Researcher: What surface does this nanobody cover on its target, ribosomal RNA small subunit methyltransferase E from an Acidobacteriota bacterium?

The target sequence is: MRHRIYIDAIQPTVTVSGDEFHHSIRVVRLREGEAVEVFDRTGKMAHAIVESIARDQAVLKIGDEIASRESSLNITLAMAIIQMEKFELVLQKATELGVRAIIPLVTDRIELRAERYAGKHERWERILFEAVKQSGRSVVPAIESPASFDDVIALGGLKIVFDADASPSTVEPRDRVTLFIGPEGGWSERELALARDHGAHFQRLGPRRLRAETAAIVATAVIAARFADL

The starting nanobody is: EVQLLESGGGEVQPGGSLRLSCAASGFTVGSHLISWYRQAPGKQREWVSEIYTNGITYYAESVKGRFTISRDNAKNTLYLQMSSLRAEDTAVYYCAKLDFGSNKRNKMHWGQGTLVTVKP

This is the structural model for those sequences.
């Protein structure tokens, strides 16, 4: 099947070296004349042919552009700090669902210290990059440093706070939305009041309590479907 | 220590243009979500624009199409290019950075602000 190669910028002819060359030639064992897909840092995609293979680099001939698989809907997932293994699962699955940015939240009821997330940015970018390649996306989501709920709820755009006690409400589709997922202990009354002050909408995810990582994945899927992305 | 220093404000006629700058120190602008806010006299501070680490940008409806946020990672500086200015754009403009906290809630880091006055 078509192998996907990341390149710096789409041009009529592109040289691939380093880690992408090693993976494509040594691991996947692509040959001259083989058809592949490329994507660049701007999110453009194109068909390509492996034109030649040298010792430490390969040359691709770039063909026709491929229509983006990116949604016009920009979902930011703002979720409370949870155990690292579960957070990393959310990074993978939210990427598959088309998320554009992820913000780890410091909330009143988190059980882990934000310092546990320090020094992980390169690892998380690698997880996101691989999920982009595997899902056929061409834009790597942003992964922001942990931030307080108070700061993130003050950002602009449509905001949806997921809360187990929320009454369902109607939210009109928009081109941008931030989804707020609390920790297992839920939101404090202070946080709920602050969200109301910033005009957030409240939603719930069915009649049963969900784990935070489940809620994040399901909320992303539900909003993507409601806003006609799925 | 995180510091943000806005500049580029001033008086301008309706329909005019200004470019605001926010010089950052203590962090790398390309590695953080950074926003512009404004506060008109007697009004609450309002969000204007933001840029994510991956370069995605967003704008308040009132400025969309007229304002452009950007950054220069080499100069560690955030910009707000404002065009087609209106009297309602008169405000003190601030850049702000979301912060990382340990066990306690952190507040955004704010600059001192730069005044933009659009004459009637």
């Amino acid at each position: 099947m078509r192998h996907r190669i990341y390149i710096d910028a789409i041009q009529p002819t592109v040289t691939v070296s380093g880690d992408e060359f090693h993976h494509s030639i040594r691991v996947v064992r692509l040959r001259e004349g083989e058809a592949v897909e490329v994507f660049d840092r701007t999110g453009k995609m194109a068909h390509a042919i492996v034109e030649s293979i040298a010792r430490d680099q390969a040359v691709l001939k770039i063909g026709d552009e491929i229509a983006s698989r990116e949604s016009s809907l920009n979902i930011t997932l703002a979720m409370a700090i949870i155990q690292m293994e579960k957070f990393e699962l959310v990074l993978q699955k939210a990427t598959e669902l088309g998320v554009r940015a992820i913000i780890p939240l410091v909330t009143d009821r988190i059980e882990l210290r934000a310092e546990r997330y320090a020094g992980k940015h390169e690892r998380w970018e690698r997880i996101l990059f691989e999920a982009v390649k595997q899902s056929g996306r061409s834009v790597v989501p942003a992964i922001e440093s942990p931030a307080s709920f108070d700061d993130v709820i003050a950002l602009g755009g449509l905001k949806i706070v997921f809360d187990a006690d929320a009454s369902p409400s109607t939210v009109e589709p928009r081109d941008r939305v931030t989804l707020f997922i609390g920790p297992e202990g839920g939101w404090s009354e202070r946080e709920l009041a602050l969200a109301r002050d910033h005009g957030a909408h409240f939603q719930r995810l069915g009649p049963r309590r969900l784990r935070a990582e489940t809620a994040a994945i399901v909320a992303t899927a539900v909003i993507a479907a409601r806003f006609a992305d799925l | 220590e995180v510091q943000l220093l806005e500049s580029g404000g001033g008086e301008v006629q309706p329909g005019g243009s200004l470019r605001l700058s926010c010089a950052a120190s203590g962090f790398t602008v390309g590695s953080h979500l950074i926003s512009w806010y404004r506060q008109a006299p007697g009004k609450q501070r309002e969000w204007v624009s933001e840029i994510y680490t991956n370069g995605i940008t967003y704008y308040a409806e009132s400025v969309k199409g007229r304002f452009t946020i950007s950054r220069d990672n080499a100069k560690n500086t955030l910009y707000l290019q404002m065009s087609s200015l209106r009297a309602e754009d008169t405000a003190v403009y601030y850049c702000a950075k979301l912060d990382f906290g340990s066990n306690k809630r952190n507040k955004m880091h704010w600059g001192q602000g730069t005044l933009v006055t659009v004459k009637p």

Modeller: It covers a patch of loops, strands and helices. CDR2 lies against target N74, R100, E144 and R176, while CDR3 reaches target P146 and the helix bearing D151. Numbering is sequential along each chain and follows no antibody scheme. All structures and binding effects here are computed, not measured.

Researcher: Is predicted binding worse or better with S102F in CDR3?

Modeller: Far better, and the edit is carried forward. Serine only grazes target E115, whereas phenylalanine rests against target A114, E115, Y117, A118 and P146. A larger side chain may suit this spot, though contacts also shift elsewhere, including a new hydrogen bond from binder K104 to the backbone of target D108.

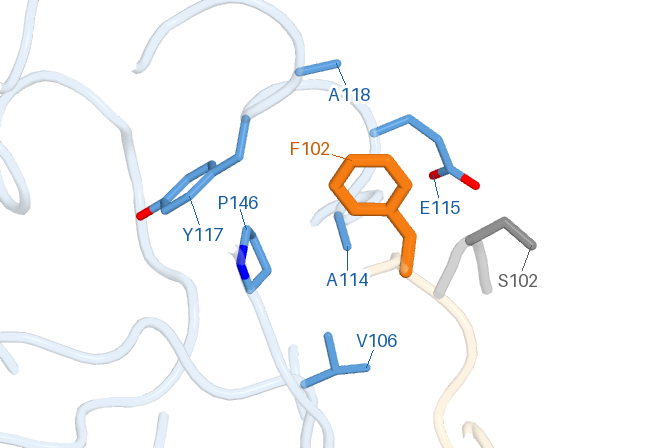
S102F beside target V106, A114, E115, Y117, A118 and P146, with the old side chain gray, the new one orange and target residues blue. Dashes in these pictures mark polar contacts in a single prediction; the discussion ignores those that don't recur across predictions.

Researcher: Give a verdict on adding I56D in CDR2: tighter, looser or the same?

Modeller: Much tighter, by prediction, so this mutant becomes the best design so far. Isoleucine merely leans on target R100, while aspartate forms a salt bridge with it. Pairing opposite charges probably explains the gain. Binder Y58 also recovers a hydrogen bond to target N74 that is lost with S102F.

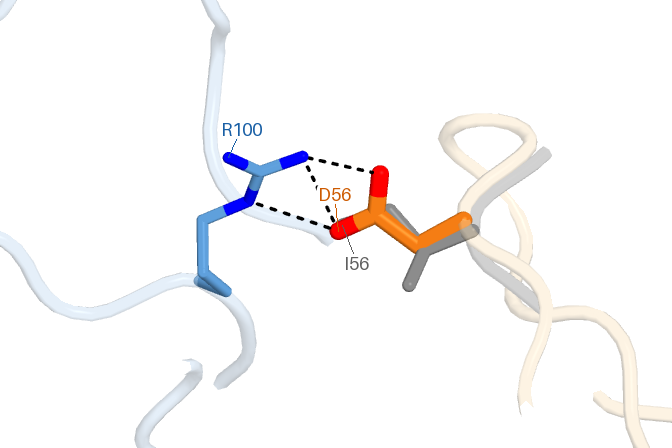
I56D beside target R100.

Researcher: With Y58A, also in CDR2, would you expect a stronger or weaker binder?

Modeller: Far weaker in the prediction, so tyrosine stays. It hydrogen bonds to target N74 and lies against both N74 and R176. Alanine has neither the ring nor the hydroxyl, a likely cause, but the mutant cannot be placed reliably on the target.

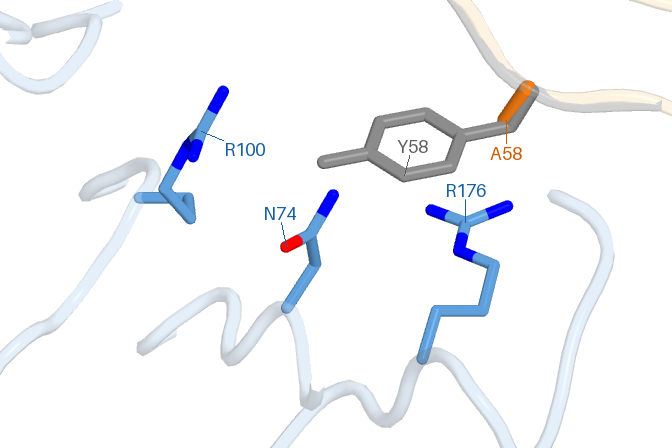
Y58A laid onto the earlier design's pose, with target N74, R100 and R176.

Researcher: Would swapping the best design so far for its N106G mutant improve our hit?

Modeller: Yes, a predicted improvement, and the edit is kept. In CDR3, N106 makes a backbone hydrogen bond to target S148, while glycine only brushes target S148 and D151. The contacts don't explain the gain. Glycine allows more backbone shapes and might ease the loop, but that is conjecture.

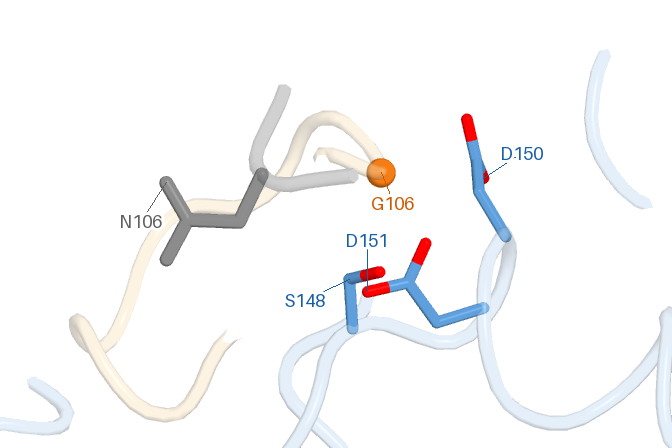
N106G, with the old binder laid onto the new pose, near target S148, D150 and D151.

Researcher: Does D56W make binding worse or better?

Modeller: Worse, as modelled, so aspartate remains. Tryptophan spreads over target R100 and V139 but gives up the salt bridge to R100, and binder Y58 loses its hydrogen bond to target N74. The extra bulk seems a poor trade for the charge pair.

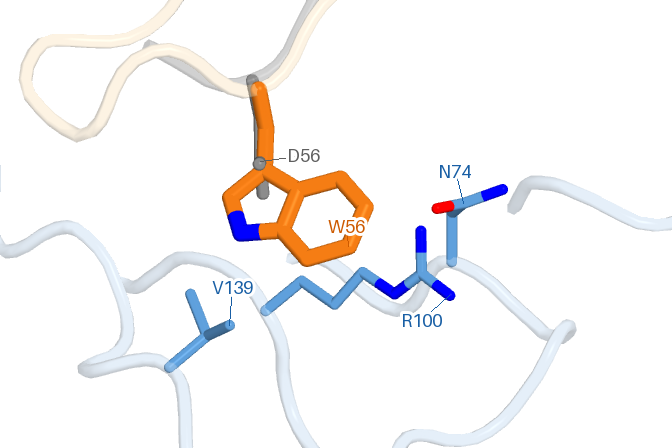
D56W with target N74, R100 and V139.

Researcher: Your verdict on N103E in CDR3: tighter, looser or the same?

Modeller: About the same predicted binding, and the edit is not adopted. Asparagine and glutamate both sit at the fringe of target V106 and S148, so the new charge probably has little to act on.

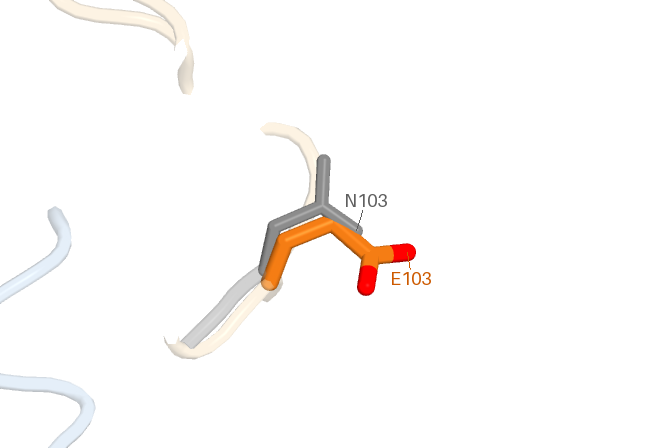
N103E, with no target residue close enough to be drawn.

Researcher: Would you call the D56K mutant a stronger or weaker binder?

Modeller: Much weaker, by prediction. Lysine cannot replace aspartate's salt bridge, since it carries the same positive charge as target R100. Repulsion is a reasonable inference, although this mutant has no dependable bound arrangement to inspect.

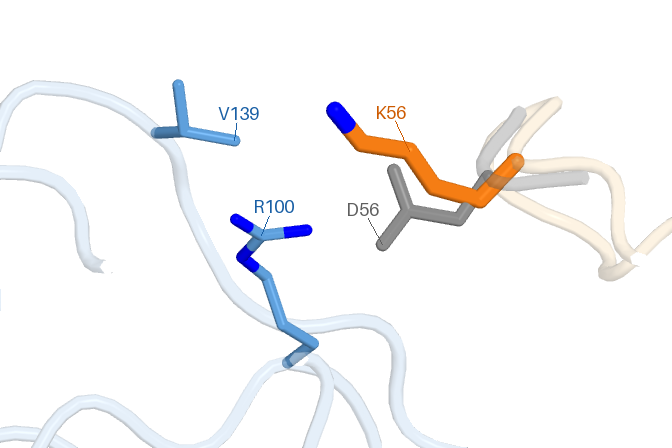
D56K near target R100 and V139.

Researcher: Would Y58A improve the best design so far, now that it carries G106?

Modeller: No, it is again a large predicted setback. Tyrosine's contacts with target N74 and R176 are given up, and where the mutant sits is uncertain. The glycine in CDR3 apparently does nothing to make this ring dispensable.

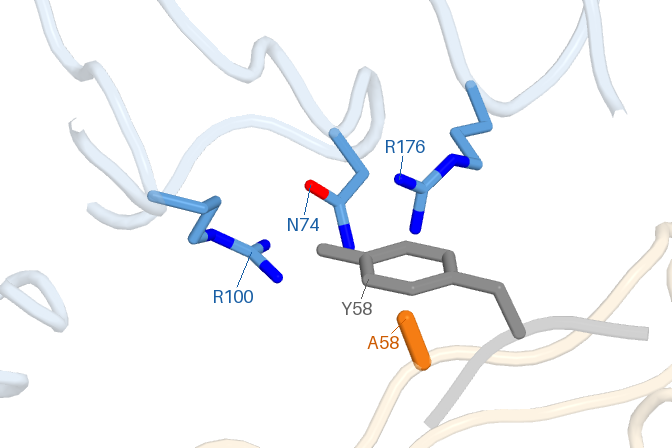
Y58A with target N74, R100 and R176.

Researcher: Is binding worse or better with L98D in CDR3?

Modeller: Far worse, as computed. Leucine nestles against target D151 and L155. Aspartate touches target A147 and D151 and hydrogen bonds to the backbone of S148, but it leaves L155 and puts a negative charge beside D151. Binder Y37, Y52 and N54 each lose a hydrogen bond too. Repulsion and lost nonpolar contact probably outweigh the new bond.

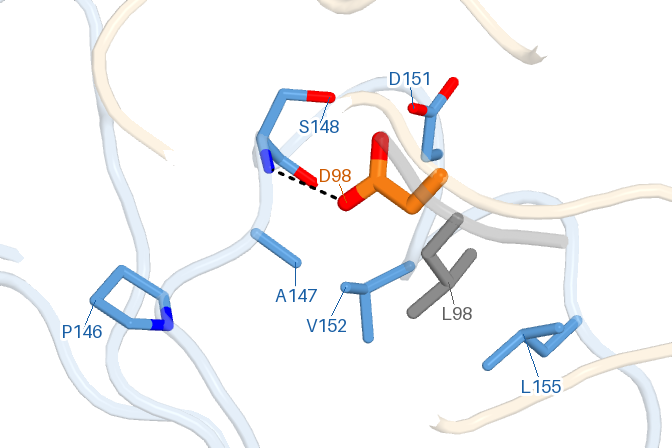
L98D among target P146, A147, S148, D151, V152 and L155.

Researcher: And next door, is D99E tighter, looser or the same?

Modeller: Much the same in the prediction, so D99 stays. Either residue uses its backbone to hydrogen bond to target D151. Lengthening the side chain preserves both that bond and the charge, which may be why it matters so little.

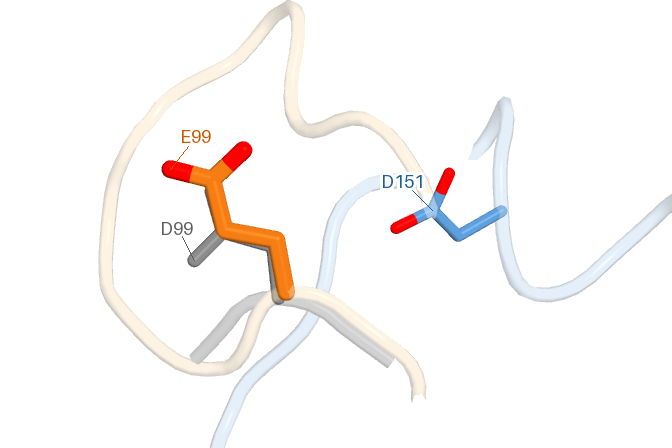
D99E beside target D151.

Researcher: If Y58T were made, would the binder be stronger or weaker?

Modeller: It is predicted to be far weaker. Threonine has a hydroxyl, but is probably too short to span target N74 and R176 as tyrosine does. No trustworthy placement emerges, so its own contacts are unknown.

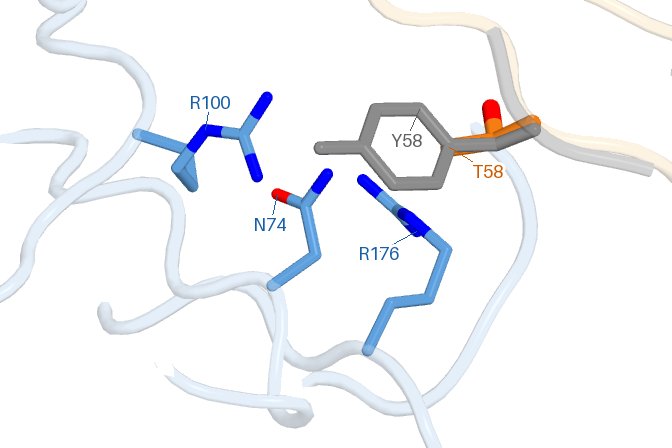
Y58T near target N74, R100 and R176.

Researcher: Would moving to the F102Y mutant improve our hit?

Modeller: No, it is a lateral change by prediction, and phenylalanine is retained. Tyrosine keeps the contacts with target A114, A118 and P146, though not E115. The two rings seem to do similar work, with no evident benefit from the hydroxyl.

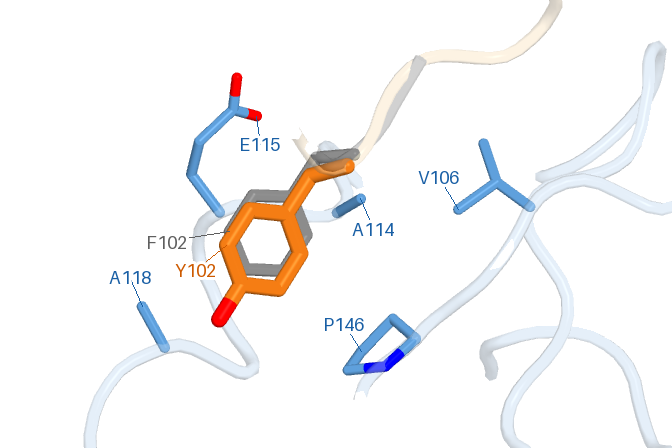
F102Y with target V106, A114, E115, A118 and P146.

Researcher: Does binding get worse or better with Y58S?

Modeller: Far worse, as modelled. Serine touches target R176 and hydrogen bonds to it, but loses tyrosine's hold on target N74. Binder Y52 also loses its hydrogen bond to R176, and binder N54 its bond to the backbone of target R100. Together with alanine and threonine, this suggests that a small side chain cannot replace the ring's reach and surface.

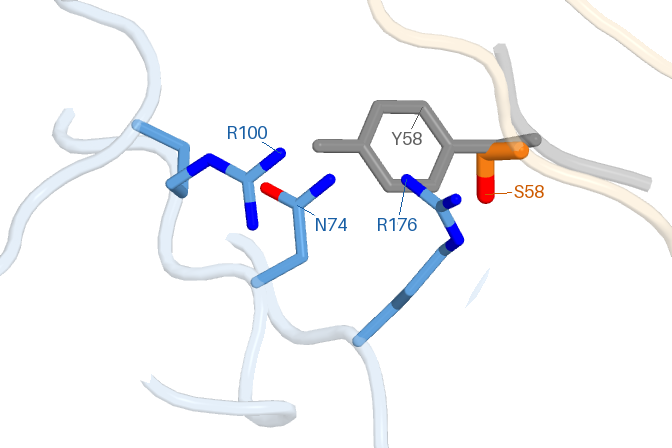
Y58S beside target N74, R100 and R176.

Researcher: What is the verdict on D56G: tighter, looser or the same?

Modeller: Looser, in the prediction. The salt bridge to target R100 disappears, and glycine makes no lasting contact. Nearby, binder N54 loses contacts with target R100 and P141. Since both removing the side chain and enlarging it to tryptophan hurt, aspartate's charge looks like the useful feature.

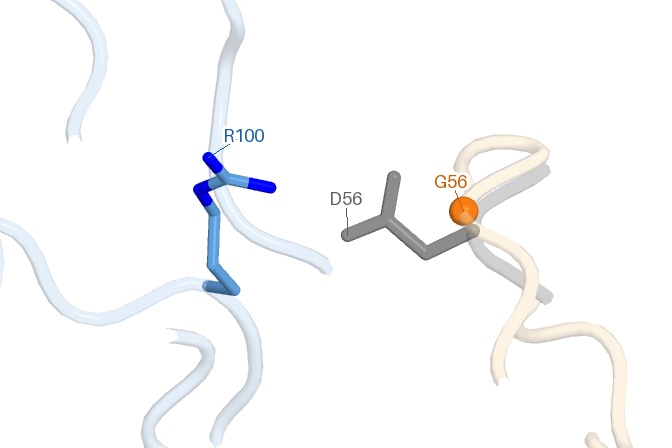
D56G beside target R100.

Researcher: Would D56R give a stronger or weaker binder?

Modeller: A far weaker one is expected. Arginine hydrogen bonds to the backbone of target R100, but replaces the salt bridge with two positive charges close together. Binder L33 also loses its contacts with target E144. As with lysine, the penalty exceeds that of tryptophan or glycine, which fits repulsion added to lost attraction.

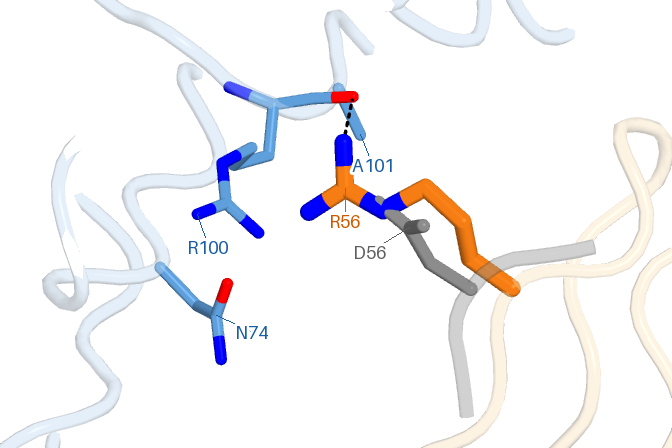
D56R with target N74, R100 and A101.

Researcher: Would N54D, in CDR2, improve on the best design so far?

Modeller: No, it is a major predicted setback. Asparagine hydrogen bonds to the backbone of target R100 and V140 and sits against P141 and A142. Its amide can donate hydrogen bonds to backbone carbonyls, which a charged aspartate cannot. That may be the cause, but the mutant's position is too uncertain to tell.

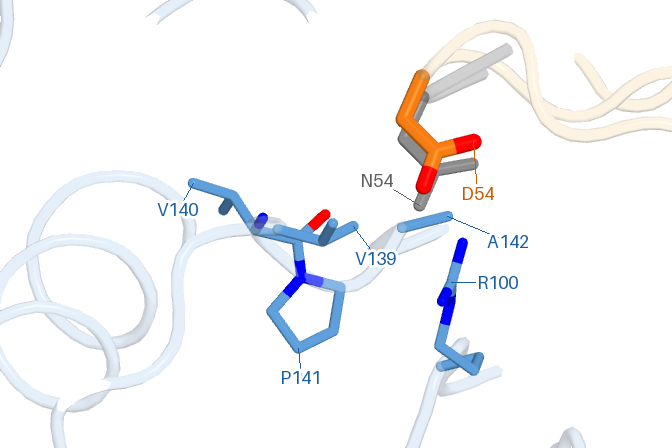
N54D laid onto the earlier design's pose, with target R100, V139, V140, P141 and A142.

Researcher: Is binding worse or better with F102R?

Modeller: Neither; predicted binding is about unchanged, and phenylalanine stays. The ring's contacts with target A114, E115, A118 and P146 go, and arginine finds no stable partner, so the contacts don't explain the tie. Phenylalanine, tyrosine and arginine are all larger than serine, and size may matter, but aromatic packing alone cannot account for the results here.

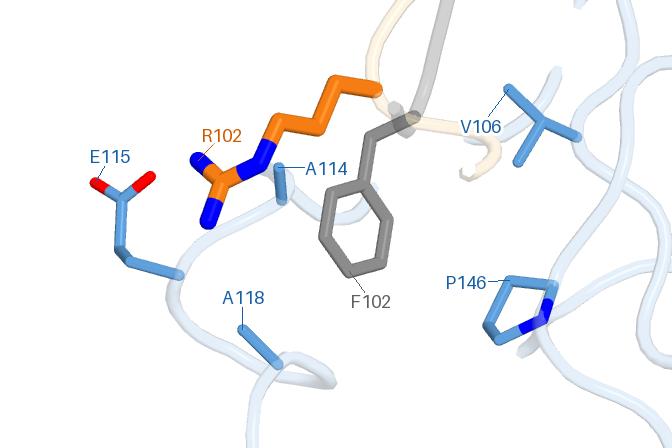
F102R near target V106, A114, E115, A118 and P146.

Researcher: Which design ranks highest overall?

Modeller: The one combining I56D, S102F and N106G. It is predicted to bind far better than the start, and its interface is modelled with confidence.

Its sequence is: EVQLLESGGGEVQPGGSLRLSCAASGFTVGSHLISWYRQAPGKQREWVSEIYTNGDTYYAESVKGRFTISRDNAKNTLYLQMSSLRAEDTAVYYCAKLDFGFNKRGKMHWGQGTLVTVKP

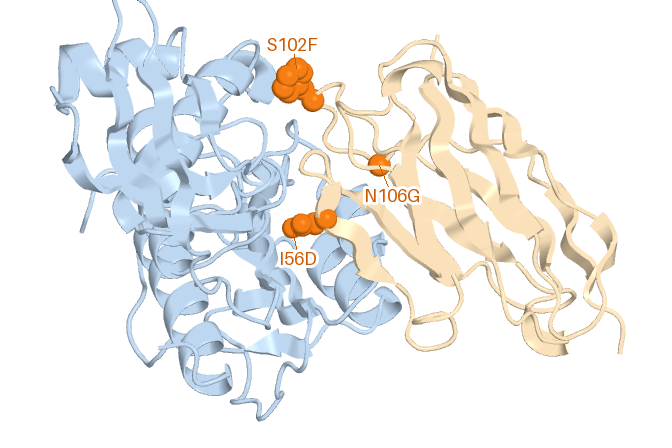
The whole final complex, with the target pale blue, the binder pale orange and the side chains that differ from the start as orange spheres.

Researcher: So what does this target want from a binder?

Modeller: The predictions favor a closely matched CDR2: asparagine at 54 to bond with the target backbone, aspartate at 56 to pair with target R100, and tyrosine at 58 to span target N74 and R176. Around them, binder L33, Y52 and T53 meet target E144, and binder E50 pairs with target R176, though no mutant tests those positions.

In CDR3, they favor nonpolar leucine at 98 against target D151 and L155, a large residue at 102 that need not be aromatic, and glycine over asparagine at 106. Glutamate at 99 or 103 makes little difference. The choices to avoid, on these predictions, are losing the negative charge at 56 and especially reversing it, putting a small side chain at 58, and placing aspartate at 54 or 98.